The target was the ribonuclease P protein component from Clostridia.

Target sequence: MAKIQTLTLNKEFKRAYYRGRSFATPVLVVYALKNRSGENRLGLTATKKVGKAVKRNRARRVMREAFYLIEQELAQGYDFVLVARVRTAFVSMQQVLEALRRACEKLGLLR

Starting nanobody, numbered sequentially along the chain: QWQLVESGGGLVQAGGSLRLSCTASGFIVSRAINGWYRQTAGNEREWVAFISRRARLIYADSVKGRFTISRDNAKNTVYLQMNSLKPEDTAVYYCATFPYRKRGSLSWGQGTPVTVSS

A model of the two together, with the target as the first chain:
């Protein structure tokens, strides 16, 4: 079981927000920025607008699980930042997966 | 028409094993993400396991180490091997598939009941 590399530094998130391409869905926003490592990396953001800690943790978990399921079907070498919306904590992981796949399709990032 | 048919449920003693099957018709399971859900009386369906198109596996914490999802592409069938069963595993088990083209929702089978007696 391969672990997906994660973004750990605030500047990495900021670069994706400012330089990356993005697509917003009702369920989440996807940012993608080409990186130099050749491997995909994942950042997850759930602000206090999503809810309290339990809801924010659920939002991050469903986004992480959805990304893990489709990551090898995506273009490689990108930093992906997934930003939760209010609805993210209230939908199933499969609904997040559907939205994530659509966003990546619109960004030209399905292999 | 796309269909999913679950089978293999039944009554089993705690500590026992069951293997559930989900056979698809009208589409190819290996071109989709496949999953198992379960539902107990009075509760919402909860996911149990998923297998991606390239066989990445995710399990719910409550079943990790006991359940194994797998796929037989030649039989167009997804399996759930359930070992070390506990009474709390009693539920109706459903298989599901994603993406379901031209639909925004999960596609379900009719379910197969599993009862684990103590």
């Amino acid at each position: 079981m391969a672990k997906i590399q994660t973004l750990t530094l605030n500047k990495e998130f900021k670069r994706a927000y400012y330089r990356g391409r993005s697509f917003a869905t009702p369920v989440l926003v996807v940012y993608a920025l080409k990186n130099r490592s050749g491997e995909n990396r994942l950042g997850l953001t759930a602000t206090k607008k999503v809810g309290k800690a339990v809801k924010r943790n659920r939002a991050r978990r469903v986004m992480r699980e959805a990304f893990y399921l489709i990551e090898q079907e995506l273009a490689q070498g990108y930093d992906f930042v997934l930003v939760a919306r209010v609805r993210t904590a209230f939908v199933s992981m499969q609904q997040v997966l559907e939205a994530l796949r659509r966003a990546c399709e619109k960004l030209g990032l399905l292999r | 028409q796309w269909q999913l048919v679950e089978s293999g449920g039944g009554l089993v003693q705690a500590g026992g094993s069951l293997r559930l099957s989900c056979t698809a018709s009208g589409f190819i399971v290996s071109r989709a993400i496949n999953g198992w859900y379960r539902q107990t009386a009075g509760n919402e369906r909860e996911w149990v396991a998923f297998i991606s198109r390239r066989a990445r596996l995710i399990y719910a914490d409550s079943v990790k180490g006991r359940f194994t999802i797998s796929r037989d592409n030649a039989k167009n069938t997804v399996y759930l091997q359930m070992n070390s069963l506990k009474p709390e595993d009693t539920a109706v088990y459903y298989c599901a598939t994603f993406p379901y083209r031209k639909r925004g929702s999960l596609s379900w089978g009719q379910g197969t009941p599993v009862t684990v007696s103590s």

Every structure and binding change here was computed, not measured.

## Round 1: G104R

G104R was predicted to leave the binder about as potent as the starting design, our first reference. In CDR3, glycine had only grazed the target's E98. Arginine formed a salt bridge with target E105 but sat near the positive target R101, to which binder P99 gained a backbone hydrogen bond. Attraction and repulsion may have cancelled, and the substitution was not kept.

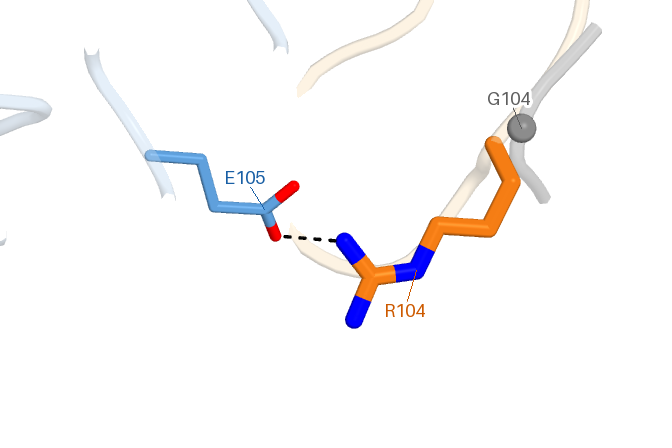
G104R near target E105, with the old binder overlaid on the new pose: old residue gray, new orange, target blue. The close-ups each come from a single predicted structure, whose polar contacts are dashed; the text goes by what most predictions agree on, which may be fewer bonds.

## Round 2: F98I

Modelled binding after F98I was on par with the reference, which stayed. This CDR3 phenylalanine had rested against target L97 and E98, whereas isoleucine only brushed target L97 and R101. Binder Y100 picked up contact with target E73, perhaps compensating for the missing ring.

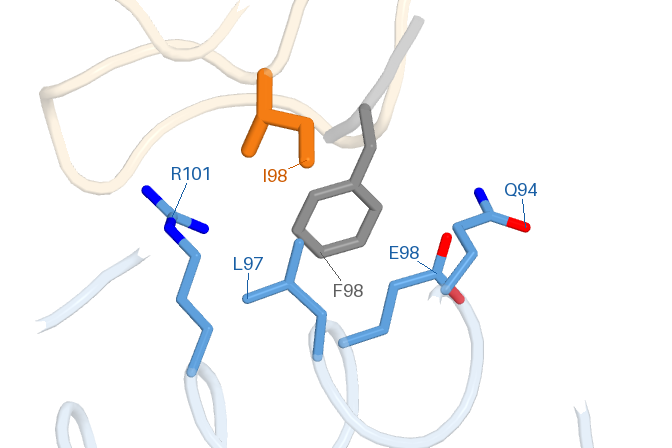
F98I beside target Q94, L97, E98 and R101.

## Round 3: I58F

The computed call for I58F was a large loss. The CDR2 isoleucine had nestled against E65, Y68 and L69 on a target helix. With phenylalanine, the binder could not be placed reliably, so we can only suspect that the ring was too bulky.

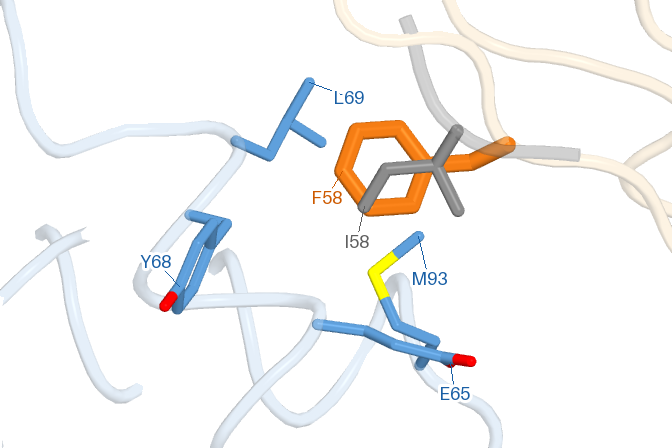
I58F beside target E65, Y68, L69 and M93.

## Round 4: Y100L

The predicted consequence of Y100L was greatly strengthened binding. Tyrosine at this CDR3 position had found no lasting partner. Leucine settled against target I70 and E73, and its backbone hydrogen-bonded to target R101. A smaller aliphatic side chain apparently fitted where the ring had not, letting the loop engage. This design became the reference.

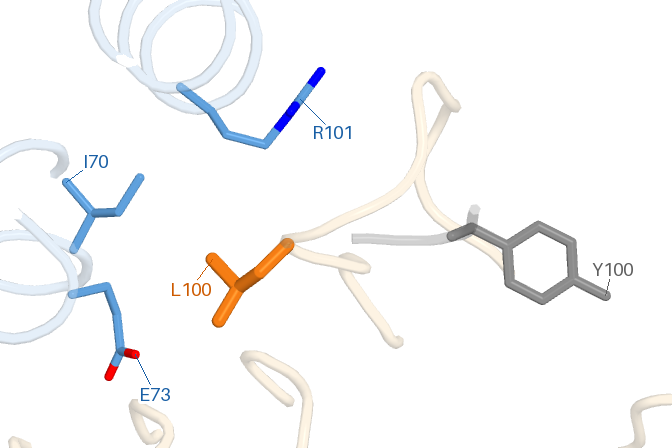
Y100L with target I70, E73 and R101, the old binder overlaid on the new pose.

## Round 5: R53V

The bottom line on R53V was improved binding in the model. In CDR2, valine gave up arginine's salt bridge to target E73 while still touching that residue. Binder R54 took over the bridge, and binder R56 gained a hydrogen bond to target Q72. Thinning a crowded cluster of arginines may have let the others find better positions. R53V joined Y100L in the reference.

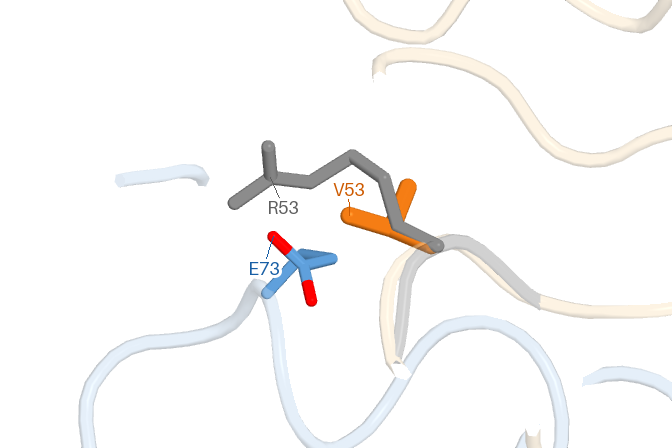
R53V beside target E73.

## Round 6: F50M+L100D

Honestly, F50M+L100D looked like a big step backward in predicted binding. At position 50 in CDR2, methionine kept phenylalanine's contact with target L69 but lost target M93. Aspartate at 100 held none of leucine's contacts, plausibly because a negative charge suited neither the target's hydrophobic I70 nor its acidic E73. The bonds just gained by binder R54 and R56 also vanished. The blame could not be divided between the substitutions.

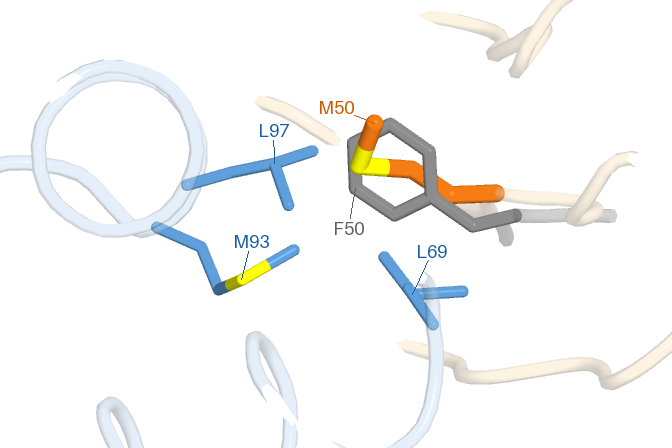
F50M beside target L69, M93 and L97.

## Round 7: G104Y

G104Y was expected to leave potency roughly equal to the reference's. Glycine's faint touch on target E98 gave way to a tyrosine with no consistent contact. The added ring seemed to find nothing to hold, and glycine stayed.

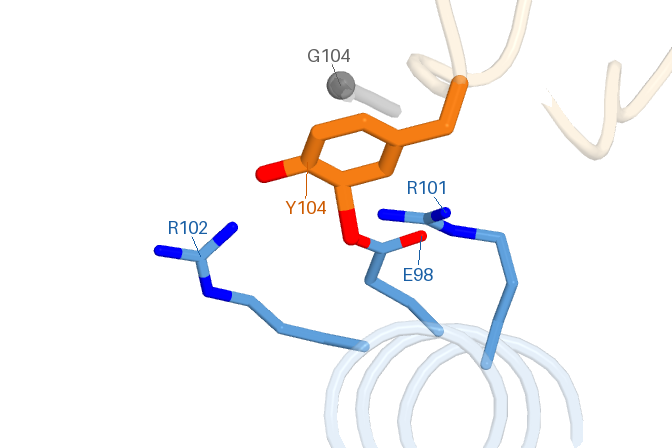
G104Y with target E98, R101 and R102, the old binder overlaid on the new pose.

## Round 8: R103W

Computed binding after R103W was about level with the reference. The CDR3 arginine had sat near the target's positive R102 and K106. Tryptophan removed that possible repulsion but made no stable contact, suggesting that the charge had cost little. It was not adopted.

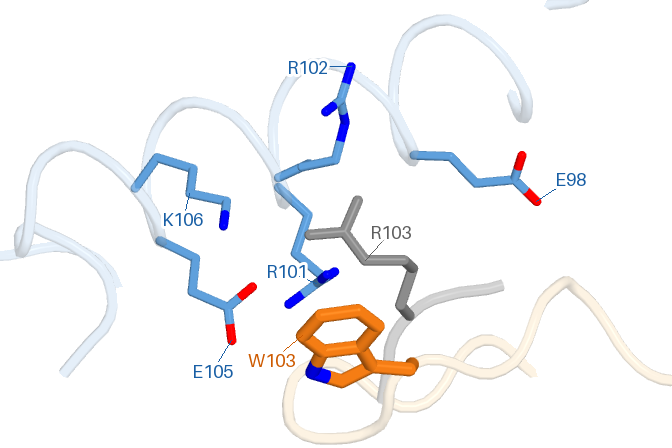
R103W near target E98, R101, R102, E105 and K106.

## Round 9: I58D

For I58D, the prediction was a heavy loss. No trustworthy pose emerged, so there were no new contacts to inspect. Isoleucine had lain against target E65, Y68 and L69, and aspartate would presumably remove hydrophobic surface while bringing a negative charge toward that glutamate.

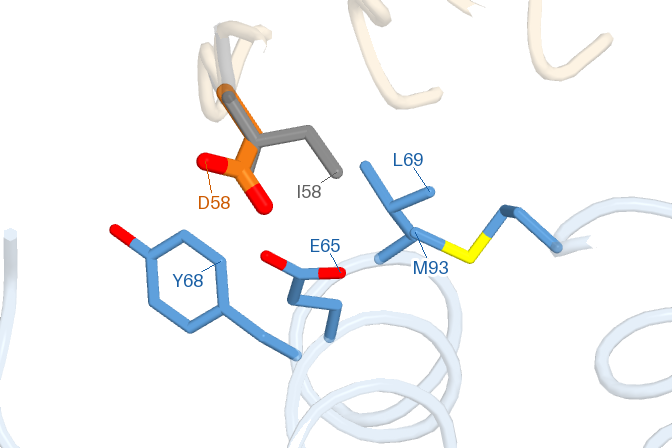
I58D laid onto the earlier pose, with target E65, Y68, L69 and M93.

## Round 10: F98K

F98K resulted in sharply weakened modelled binding. Phenylalanine had covered target L97, E98 and R101 in the reference. Lysine instead reached target L69 and formed a salt bridge with E73, close to the target's positive R101. The pose shifted too: binder I33 traded target L97 for Y68, and framework Y37 moved its hydrogen bond from target Q94 to E65. The new bridge apparently could not repay the disruption of a largely hydrophobic contact.

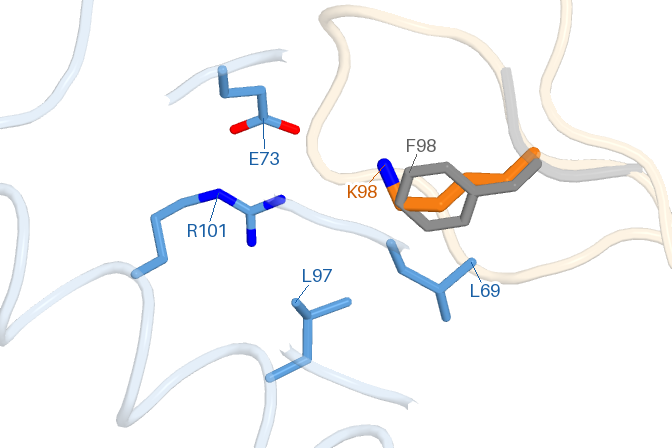
F98K with target L69, E73, L97 and R101, the old binder overlaid on the new pose.

## Round 11: R56K+R101F

The upshot of R56K+R101F was much poorer predicted binding. In CDR2, lysine kept the salt bridge to target E71 and the contacts with Y68 and Q72, but lost arginine's hydrogen bonds to Q72 and the Y68 backbone. In CDR3, the binder's own R101 had hydrogen-bonded to the backbone of target R111, while phenylalanine leaned on target L110 instead. Lost hydrogen bonds at either site, or both, could explain the decline.

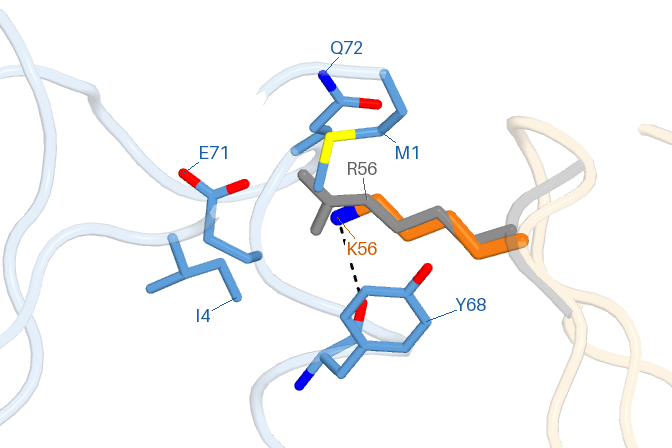
R56K among target M1, I4, Y68, E71 and Q72.

## Round 12: L100V

Frankly, L100V looked like a wash in the model. Valine preserved the contacts with target I70 and E73 and the backbone hydrogen bond to target R101. A shorter branched side chain seemed sufficient, though the reference kept leucine.

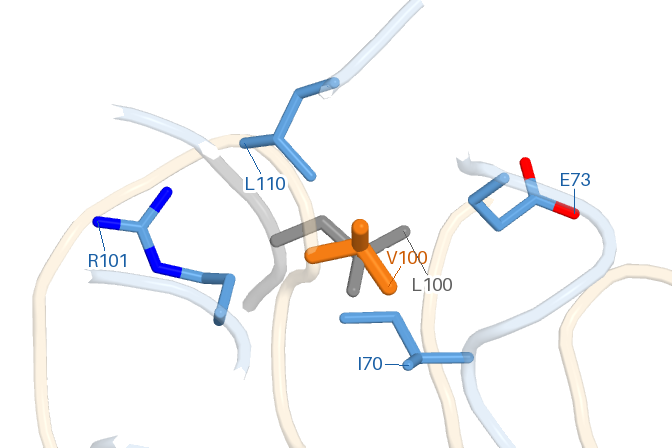
L100V beside target I70, E73, R101 and L110.

## Round 13: L57T+L100I

L57T+L100I left predicted potency close to that of the reference, and neither substitution was kept. Position 57 in CDR2 only skimmed target Y68 with either residue. Isoleucine at 100 reproduced leucine's interactions with target I70, E73 and R101, again suggesting that aliphatic character mattered more than exact shape.

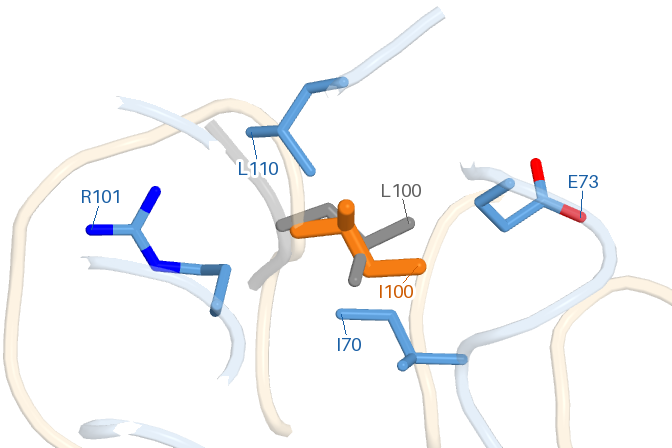
L100I beside target I70, E73, R101 and L110.

## Round 14: R56Y

Binding after R56Y was computed to be far worse than the reference's. Tyrosine lay against target M1 and Y68 but gave up the salt bridge to E71 and the hydrogen bonds to Y68 and Q72. Binder R54 also lost its bridge to target E73, and binder I58 exchanged target Y68 for M93. A ring probably could not replace arginine's combination of charge and hydrogen-bond donors.

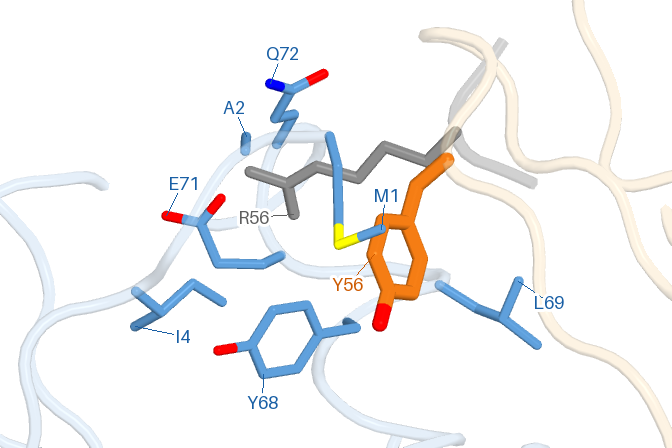
R56Y among target residues including M1, Y68, E71 and Q72.

## Round 15: F50L+F98R

The model's call on F50L+F98R was a severe loss. Binder F50 had contacted target L69 and M93, and binder F98 had contacted target L97, E98 and R101. Without those rings, no dependable pose was found. A positive charge at 98 echoed F98K, but the substitution at 50 may also have contributed.

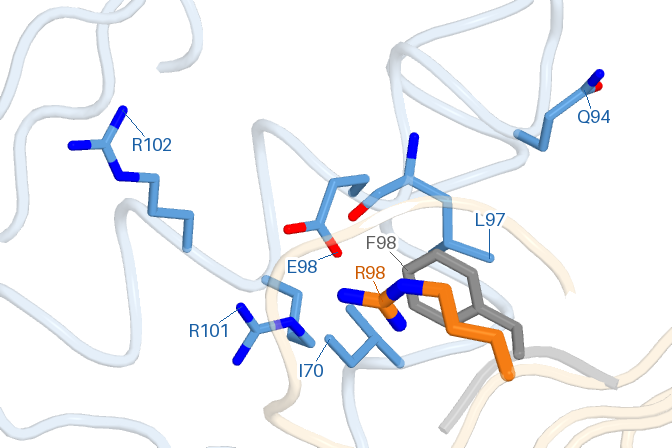
F98R laid onto the earlier pose, near target residues including L97, E98 and R101.

## Round 16: R103S

The expected consequence of R103S was preserved binding. Serine removed the positive charge near target R102 and K106 and only lightly touched target E98 and R101. As with tryptophan, the position appeared tolerant, and the reference stood.

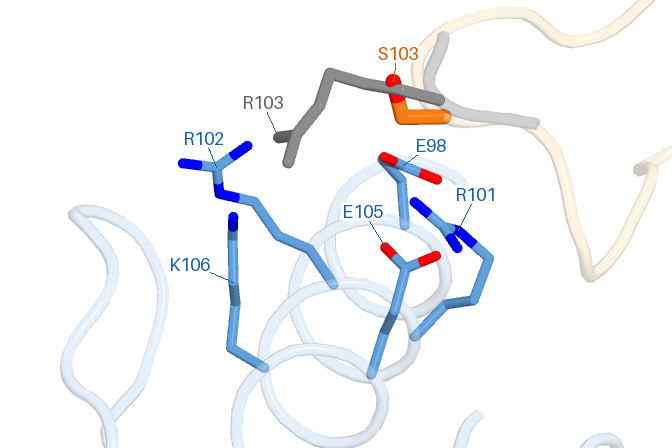
R103S near target E98, R101, R102, E105 and K106.

## Round 17: R54K

In short, R54K left predicted binding essentially unaffected. Lysine kept this CDR2 position's contact with target Q72 and its salt bridge to E73, although it sat near the positive target R111. Either basic residue seemed to serve, and arginine remained.

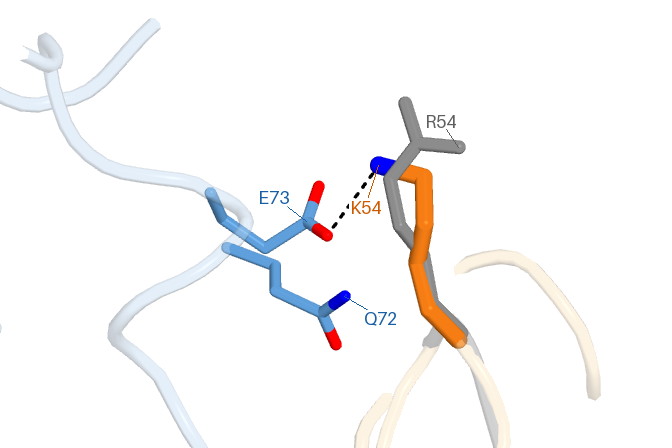
R54K beside target Q72 and E73.

## Round 18: R54Y

R54Y, honestly, looked like a step backward in computed binding. Tyrosine touched target Q72 and E73 but could not form arginine's salt bridge. Taken with the lysine result, that suggested a preference for positive charge here.

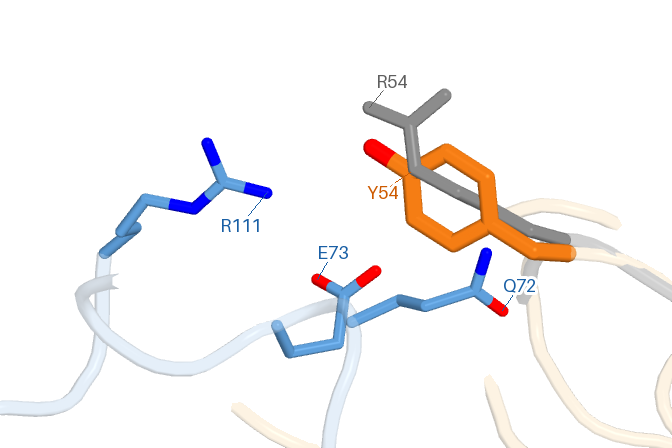
R54Y beside target Q72, E73 and R111.

## Round 19: I58L+L106F

I58L+L106F was predicted to make the binder more potent than the reference. Leucine at 58 retained target E65 and L69 but let go of Y68. At 106 in CDR3, leucine had reached only target Q94, whereas phenylalanine spread across Q94, L97 and E98 and added a backbone hydrogen bond to E98. Binder I33 lost target L97. The ring's wider reach was a plausible source of the gain, but neither substitution was tried alone. Both were kept.

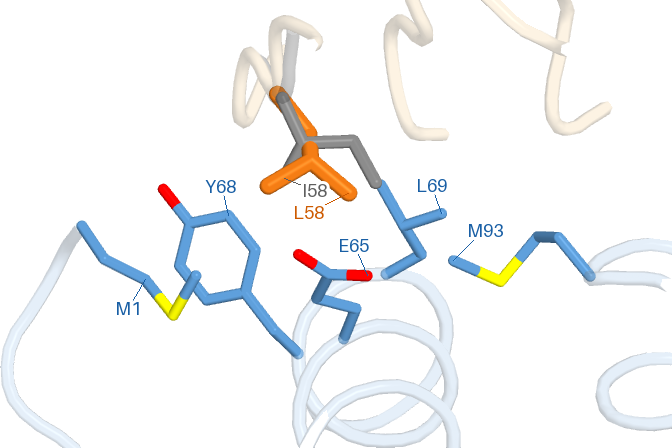
I58L among target M1, E65, Y68, L69 and M93.

## What the predictions favored

The best design carried R53V+I58L+Y100L+L106F. Its interface was modelled with confidence, and its predicted binding was far better than the starting nanobody's.

Final sequence: QWQLVESGGGLVQAGGSLRLSCTASGFIVSRAINGWYRQTAGNEREWVAFISVRARLLYADSVKGRFTISRDNAKNTVYLQMNSLKPEDTAVYYCATFPLRKRGSFSWGQGTPVTVSS

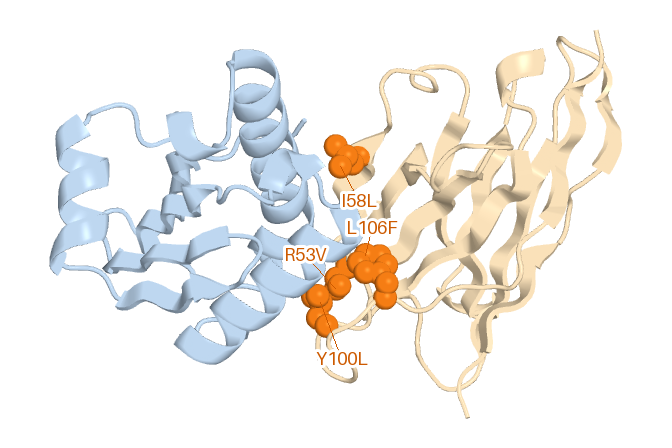
The whole final complex, target pale blue and binder pale orange, with the substituted side chains as orange spheres.

The predictions favored hydrophobic contact with the target's helices around L69, I70, M93 and L97. On the binder, that meant leucine, valine or isoleucine at 100, isoleucine or leucine at 58, and phenylalanine at 98, where isoleucine was tolerated early on. Phenylalanines at 50 and 106 completed the surface, though the evidence for them came from paired substitutions.

Beside the target's E71, Q72 and E73, the model preferred arginine at binder position 56, valine over arginine at 53, and a basic residue at 54, although that residue's salt bridge was absent from the final structure. Binder R101 held the target's tail, while framework Y37, W47 and D61 made supporting contacts that were never tested by substitution.

The choices to avoid, by these predictions, were an aromatic ring or an acid at binder position 58, positive charge at 98, tyrosine at 54, 56 or 100, and probably an acid at 100. The substitutions tried at 103 and 104 made little predicted difference.